The target is large ribosomal subunit protein bL27 from Solibacter usitatus. Our nanobody covers a surface of strands and loops where hydrophobic side chains and glycines lie among charged residues.

Target sequence: MAHKKGLGSSKNGRDSNAQRLGVKVFGGQLVPGGSIIVRQRGTKIKPGNNVGWGKDDTLFAKVTGVVEFRDRGRMGKFVNINASV

Starting nanobody: QLQLVESGGGLVQPGGSLRLSCEASGFTVSSNWMGWYRQAPGKQRELVAFIDDDGDTYYADSVKGRFTISRDNAKNTVYLQMNSLRPEDTAIYYCAKINDDDDGGIGSGYMYWGKGTPVTVSS

A model of the two together, with the target as the first chain:
């Protein structure tokens, strides 16, 4: 398959469960609004620009745009959606 | 075979109401994130609202307080109640199953889309 999940975002190398946790997209990917970015328990990754904070700390894109992960040191890891228009 | 069939669109005056329906087959709506999207001529398709698998909802700021997403699990159907309609709500409205896996089984990609139902808000 030509389209695969990005490098460095694997949580365990296997994903066979219905409630699979983890990062669902990688940085630089263009995603439509409503796309699930991260399924997590707790705020391991925090919502940044144009990112919604759903139940169970699931993060989703509010608008169509390019995914950007940022590590802000002691402030934690964030994900943004950079709107292309 | 996954299928999403939208209905309920039409022509309505400003301030009016419409209720859109999306009947799903091939999967269970209550086990998935389901969304309504819209696309006006010359614009990108945008998220209007979604309902998650626990029944919690999200709304775009432009529709908060006017639109309500809901579902009927027995009918495997998702609804969008649209009140206080404005000309800028004119668009083709699409139901979508929001995929949790970018490898996507049926429908591949981030969304599985319905065919859409047109809504026109005009005097």
């Amino acid at each position: 398959m030509a389209h695969k999940k990005g490098l460095g975002s694997s949580k365990n190398g296997r994903d066979s469960n219905a409630q699979r946790l983890g990062v669902k997209v990688f940085g630089g990917q263009l995603v439509p609004g409503g796309s699930i970015i991260v399924r997590q328990r707790g705020t391991k990754i925090k919502p940044g620009n144009n990112v919604g904070w759903g139940k169970d700390d699931t993060l989703f894109a509010k608008v169509t745009g390019v995914v950007e992960f940022r590590d802000r040191g002691r402030m934690g890891k964030f994900v943004n959606i950079n709107a292309s228009v | 075979q996954l299928q999403l069939v939208e209905s309920g669109g039409g022509l309505v005056q400003p301030g009016g109401s419409l209720r859109l329906s999306c009947e799903a087959s091939g999967f269970t709506v209550s086990s998935n994130w389901m969304g309504w999207y819209r696309q006006a001529p010359g614009k990108q398709r945008e998220l209007v609202a979604f309902i998650d698998d626990d029944g919690d909802t999200y709304y775009a700021d432009s529709v908060k307080g006017r639109f309500t997403i809901s579902r009927d699990n027995a009918k495997n159907t998702v609804y969008l109640q649209m009140n206080s309609l404005r000309p800028e709500d004119t668009a083709i409205y699409y139901c979508a199953k929001i995929n949790d896996d970018d490898d996507g089984g049926i429908g591949s990609g981030y969304m599985y889309w319905g065919k859409g139902t047109p809504v026109t808000v005009s005097s």

Every structure and outcome here comes from computer predictions of the complex, with nothing measured. Numbering runs sequentially along each chain rather than by an antibody scheme. Substitutions are always in the binder, and each variant is built on and compared with the reference, the best design so far.

## Variant 1

Does D52W + Y110H raise, lower or preserve binding?

Prediction: It lowers it. In the reference, CDR2's D52 only grazes target K55, while CDR3's Y110 lies against target V25, V31 and P32 and hydrogen-bonds to Q29. Histidine may cover that hydrophobic patch less well, but the variant has no reliable pose, and either substitution could be responsible.

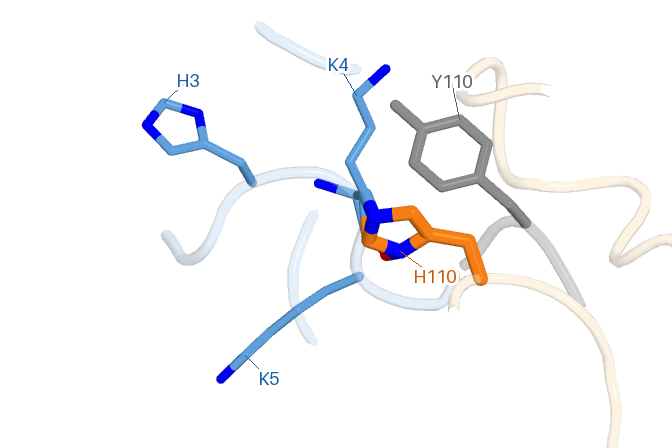
Y110H near target H3, K4 and K5, with the old binder overlaid on the new pose, the old side chain gray, the new orange and target residues blue. Dashes in these pictures mark polar contacts in a single prediction; the discussion ignores those that don't recur across predictions.

## Variant 2

Is S31E + D52M an upgrade over the reference?

Prediction: Yes, it's an upgrade. Position 31 in CDR1 makes no lasting contact either way. M52 reaches target G54 and F60, and binder I98 gains target G34. A flexible, nonpolar side chain plausibly suits the phenylalanine ring better than aspartate does. Both substitutions carry forward.

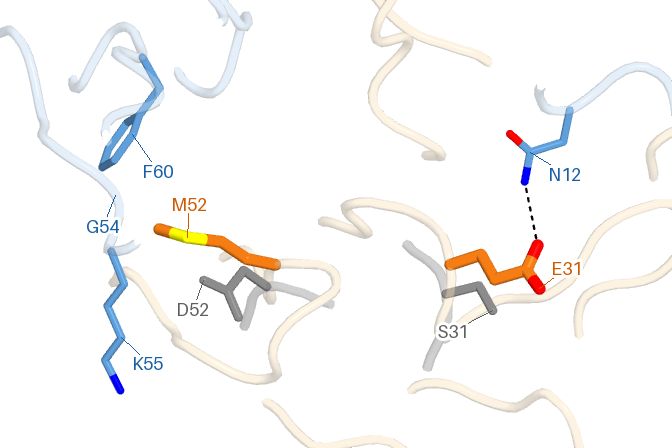
S31E + D52M with target N12, G54, K55 and F60.

## Variant 3

Would Y58W + D100Q be preferred for engaging the target?

Prediction: No, the reference is expected to bind far better. Its Y58 rests on target F60 and K62, and its D100 forms a salt bridge with target R39. The variant cannot be placed confidently; extra bulk, lost charge or both may be responsible.

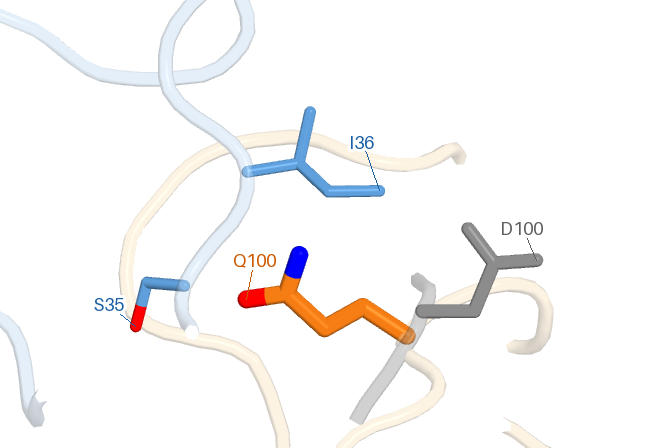
D100Q with target S35 and I36, the old binder overlaid on the new pose.

## Variant 4

Is it true that D100Y would leave binding unaffected?

Prediction: No, modelled binding drops sharply, and no dependable pose emerges. Tyrosine cannot replace the salt bridge to target R39, suggesting that this CDR3 position needs a small, negatively charged side chain.

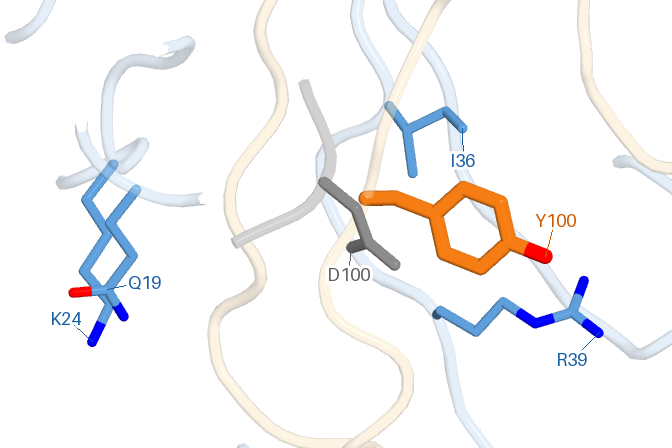
D100Y with target Q19, K24, I36 and R39.

## Variant 5

Does M52S strengthen, weaken or preserve binding?

Prediction: It weakens it. Serine gives up methionine's contacts with target G54 and F60, and the pose shifts. A new salt bridge from binder D56 to target K55 does not make up the difference. This lone substitution supports the value of nonpolar packing at position 52.

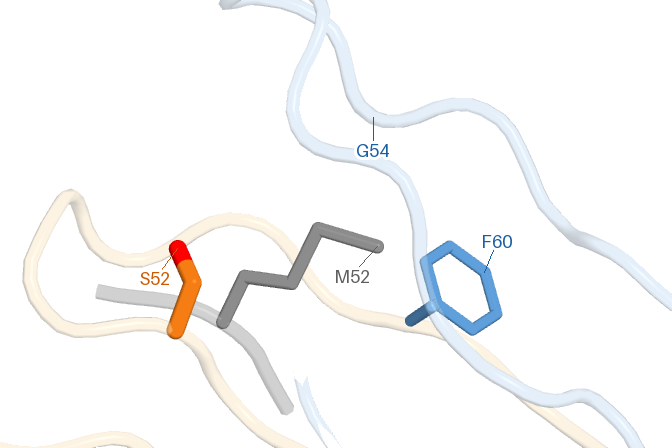
M52S with target G54 and F60.

## Variant 6

Is M52L + Y110L an upgrade?

Prediction: No, it's a large downgrade, with no trustworthy pose. Branched leucine may fit target G54 and F60 less well than methionine, and at 110 it lacks the ring and hydroxyl that meet target V25, V31, P32 and Q29. We cannot separate the two effects.

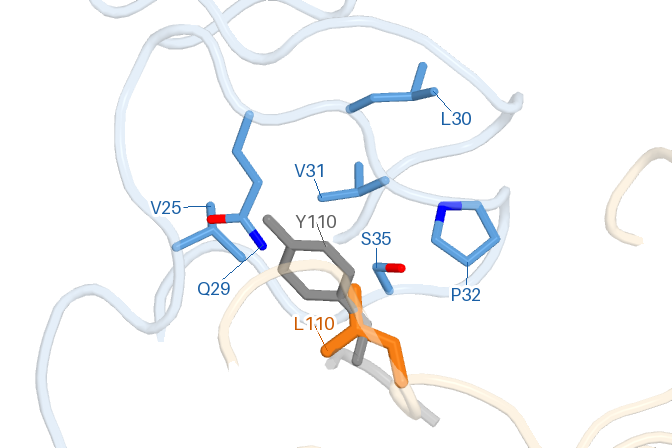
Y110L with target V25, Q29, V31 and P32.

## Variant 7

Would W33N + D103P be preferred over the reference?

Prediction: No, the reference is strongly favored. CDR1's W33 spans target I36, T58 and F60, whereas binder D103 has no steady partner. Losing the broad indole seems the likelier cause, though proline could distort CDR3, and the variant's pose is unresolved.

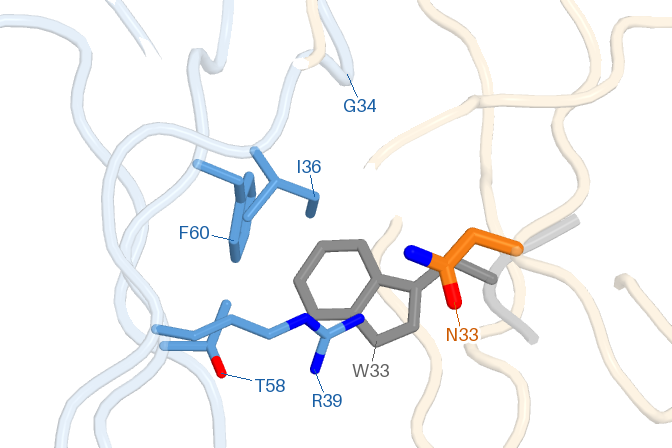
W33N with target I36, T58 and F60.

## Variant 8

Would binding be unaffected by I98P + G105Q?

Prediction: No, computed binding falls steeply. In the reference's CDR3, I98 sits against target G34 and I36, while G105 makes no stable contact. Proline might disturb both packing and backbone shape, but without a reliable pose or separate tests, that remains an inference.

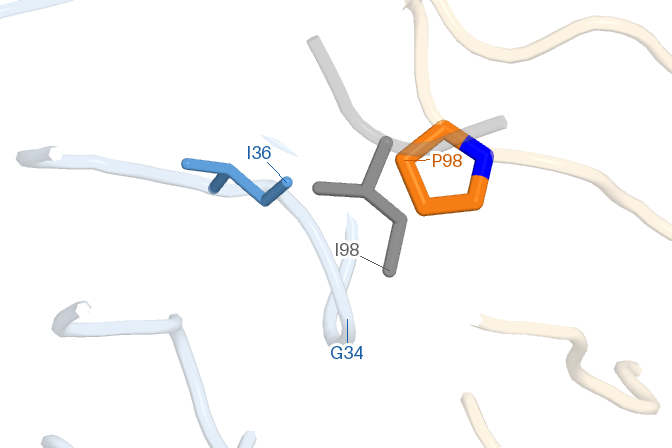
I98P with target G34 and I36.

## Variant 9

Does D56W + D101L raise, lower or preserve binding?

Prediction: It roughly preserves it. Binder position 56 trades target K55 for G54 and F60, while position 101 still only brushes target K24. In the shifted pose, binder W33 and M52 both lose target F60, so the new packing may merely replace the old. The reference stays.

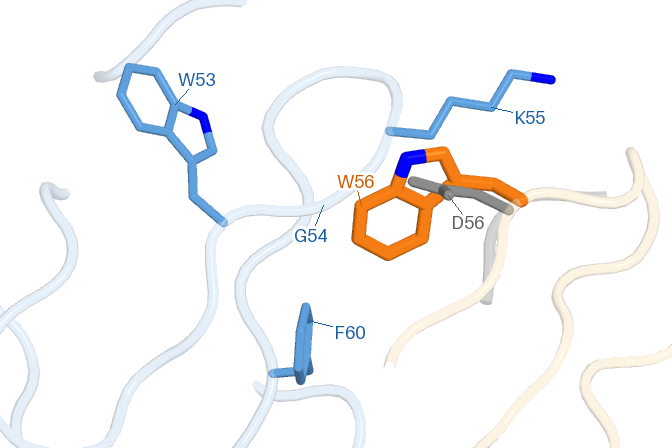
D56W with target W53, G54, K55 and F60.

## Variant 10

Is D53S + I98S an improvement on the reference?

Prediction: No, it's a major step down. Replacing binder D53 removes a negative charge close to target D56, which might help, but serine at 98 offers little to pack against target G34 and I36. That loss may dominate, although the variant's placement is uncertain.

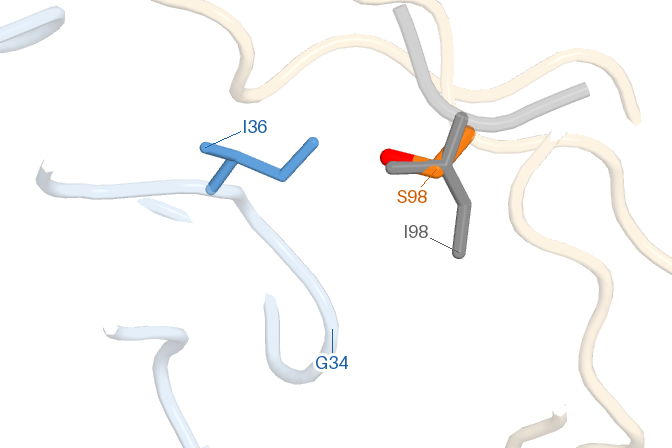
I98S with target G34 and I36.

## Variant 11

Would I98P + Y110F be the better choice for engaging the target?

Prediction: No, the reference is predicted to bind much better. Phenylalanine keeps the ring but cannot hydrogen-bond to target Q29, and no convincing pose results. Every replacement of binder I98 so far accompanies a large loss, suggesting that its packing matters, though none is tested alone.

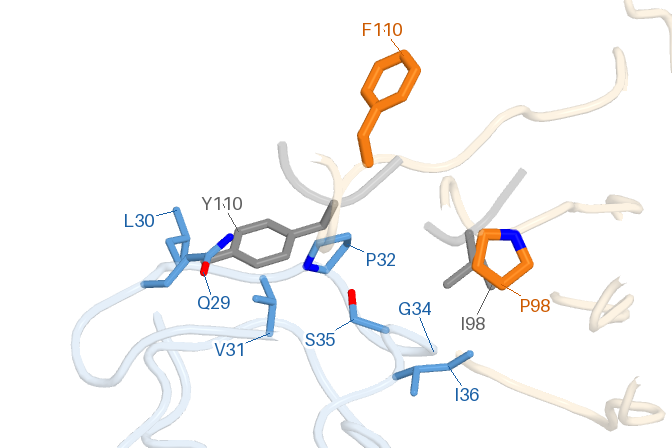
I98P + Y110F with target Q29, V31, P32, G34 and I36.

## Variant 12

Is it true that W33M + Y58Q would leave binding unchanged?

Prediction: No, expected binding drops greatly, and the pose is undetermined. Both original rings contact target F60, with W33 also covering target I36 and T58, and Y58 reaching target K62. Flexible chains probably replace these flat surfaces poorly.

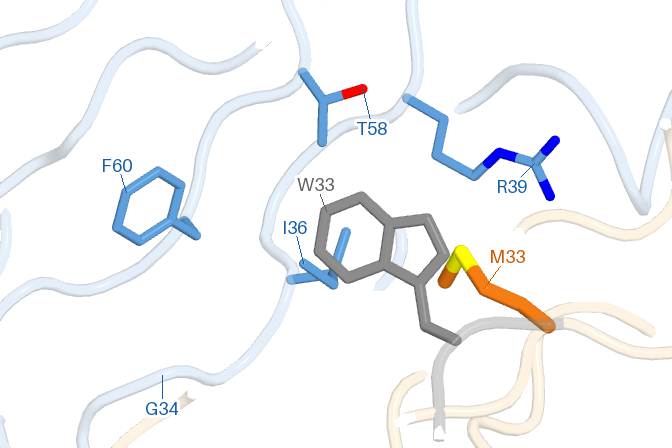
W33M with target I36, T58 and F60.

## Variant 13

Does E31Y raise, lower or preserve binding?

Prediction: It raises it. Where glutamate has no steady partner, tyrosine settles against target D15 and N17. The pose shifts, and binder M111 loses target G34. The ring plausibly adds packing on this polar loop without bringing a negative charge toward its aspartate. E31Y joins the reference.

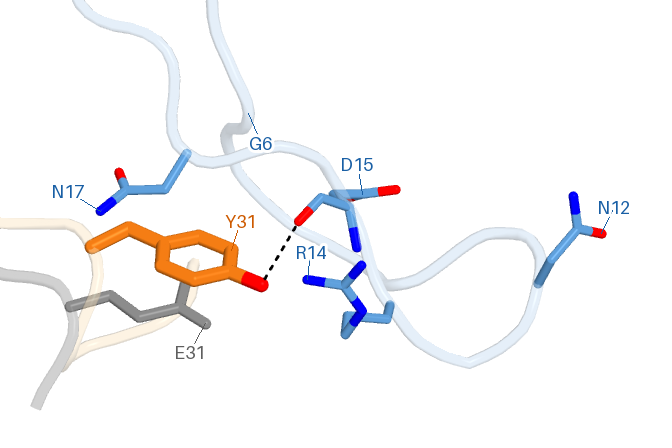
E31Y with target R14, D15 and N17.

## Variant 14

Is G26T + D56Y an upgrade over the reference?

Prediction: No, it's a severe downgrade, with no credible pose. Binder G26 has no lasting target contact, and binder D56 leans on target K55. These contacts do not explain the loss, especially as an earlier variant tolerates tryptophan at 56. CDR1 may need glycine's flexibility.

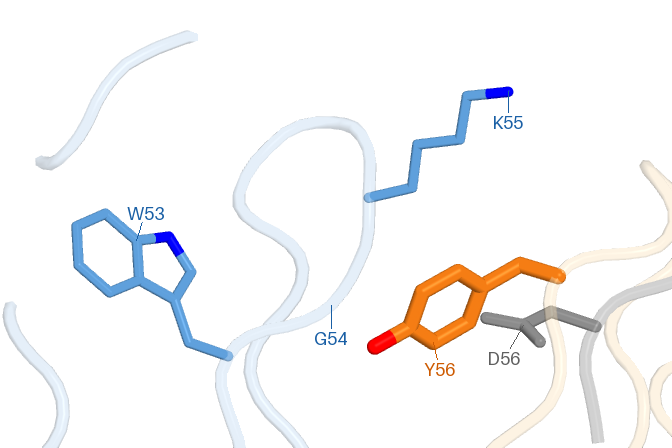
D56Y with target W53, G54 and K55.

## Variant 15

Would N32Y + S108L be preferred over the reference?

Prediction: No; neither is expected to bind better. Both positions start without steady contacts. Y32 now skims target N17, and L108 meets target Q29. The shifted pose adds salt bridges to target R20 and K24, but binder Y31 loses target N17 and binder Y110 loses target V25 and Q29. The changes apparently cancel, and the reference stays.

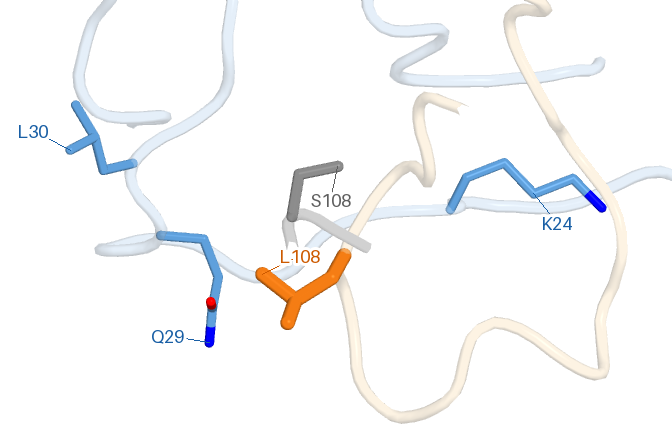
S108L with target K24, Q29 and L30, the old binder overlaid on the new pose.

## Variant 16

Is it true that I106Y + S108G would leave binding unaffected?

Prediction: No, modelled binding rises. Neither original residue holds a contact, but Y106 lies along target V23, K24, V25 and F26, while G108's backbone hydrogen-bonds to target Q29 and the backbone of K24. The ring probably suits this largely hydrophobic stretch, and glycine may let CDR3 approach closely.

As the pose shifts, binder Y110 releases target V25, Q29 and V31, while binder Y31 and N32 gain hydrogen bonds to target R14. Both substitutions carry forward and share the credit.

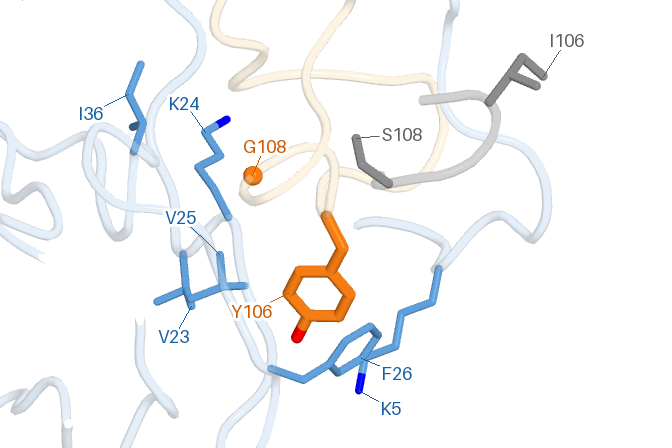
I106Y + S108G with target V23, K24, V25 and F26, the old binder overlaid on the new pose.

## Variant 17

Does N32Q + G109L strengthen, weaken or preserve binding?

Prediction: It weakens it greatly. The longer Q32 loses the hydrogen bond to target R14's backbone. G109 lightly touches the surface around target V31 and P32, whereas L109 finds no stable contact. Added bulk at either site may force the shift in pose, which also pulls binder Y31 off target R14 and D15.

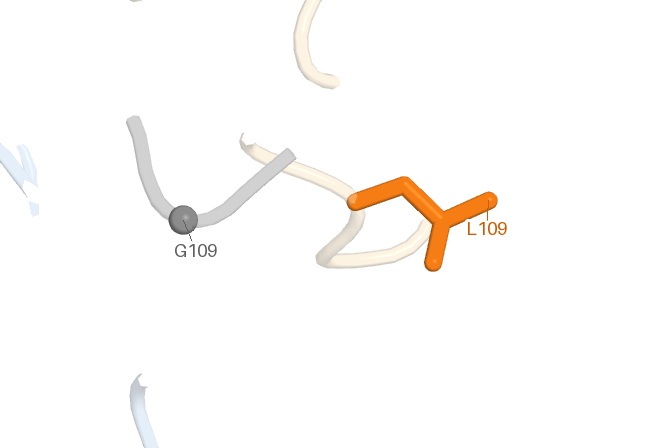
G109L, with the old binder overlaid on the new pose and no target residue near enough to draw.

## Variant 18

Is Y31E + Y106S an upgrade?

Prediction: No, it's a downgrade. Y31 engages target R14 through N17, and Y106 covers target V23 through F26; neither replacement keeps a steady contact. The shifted pose gains salt bridges to target R20 and K24, which apparently cannot compensate for the two rings.

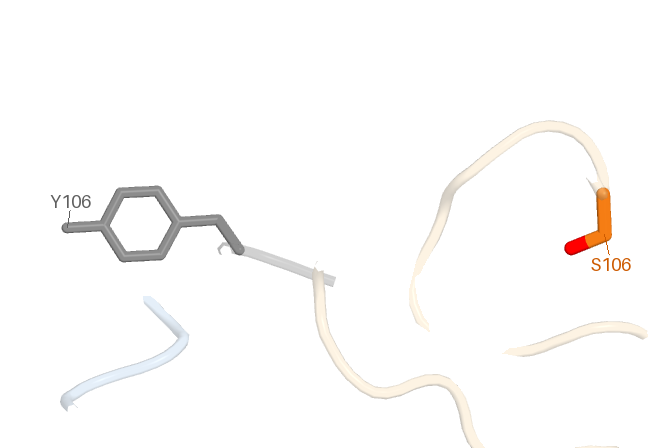
Y106S, with the old binder overlaid on the new pose and no target residue near enough to draw.

## What the target wants

The best design overall is variant 16, which differs from the start by S31Y + D52M + I106Y + S108G. It is predicted to bind far better than the start, with moderate confidence in its interface.

Final sequence: QLQLVESGGGLVQPGGSLRLSCEASGFTVSYNWMGWYRQAPGKQRELVAFIMDDGDTYYADSVKGRFTISRDNAKNTVYLQMNSLRPEDTAIYYCAKINDDDDGGYGGGYMYWGKGTPVTVSS

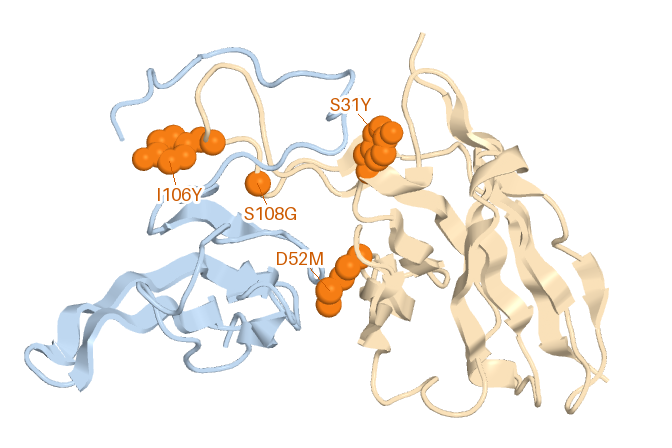
The whole final complex, with the target pale blue, the binder pale orange and side chains that differ from the start as orange spheres.

The predictions favor a nonpolar center over target G34, I36 and F60, built from the binder's aromatic W33, F50 and Y58, flexible M52 and branched I98. Tyrosines at binder positions 31 and 106 extend the interface onto the target loops around D15 and V25. Glycines at binder positions 107 and 108 offer backbone hydrogen bonds to target K24, and binder N32 bonds to the backbone of target R14. Acidic residues complement the basic surroundings, most clearly binder D100, which pairs with target R14 and R39.

The predictions argue against removing the charge at binder position 100 or shrinking M52 to serine. With less certainty, because the substitutions come in pairs, they also disfavor stripping the contacting rings, putting proline or serine at 98, and adding bulk at 109. New contacts seem to help little when they only displace comparable ones.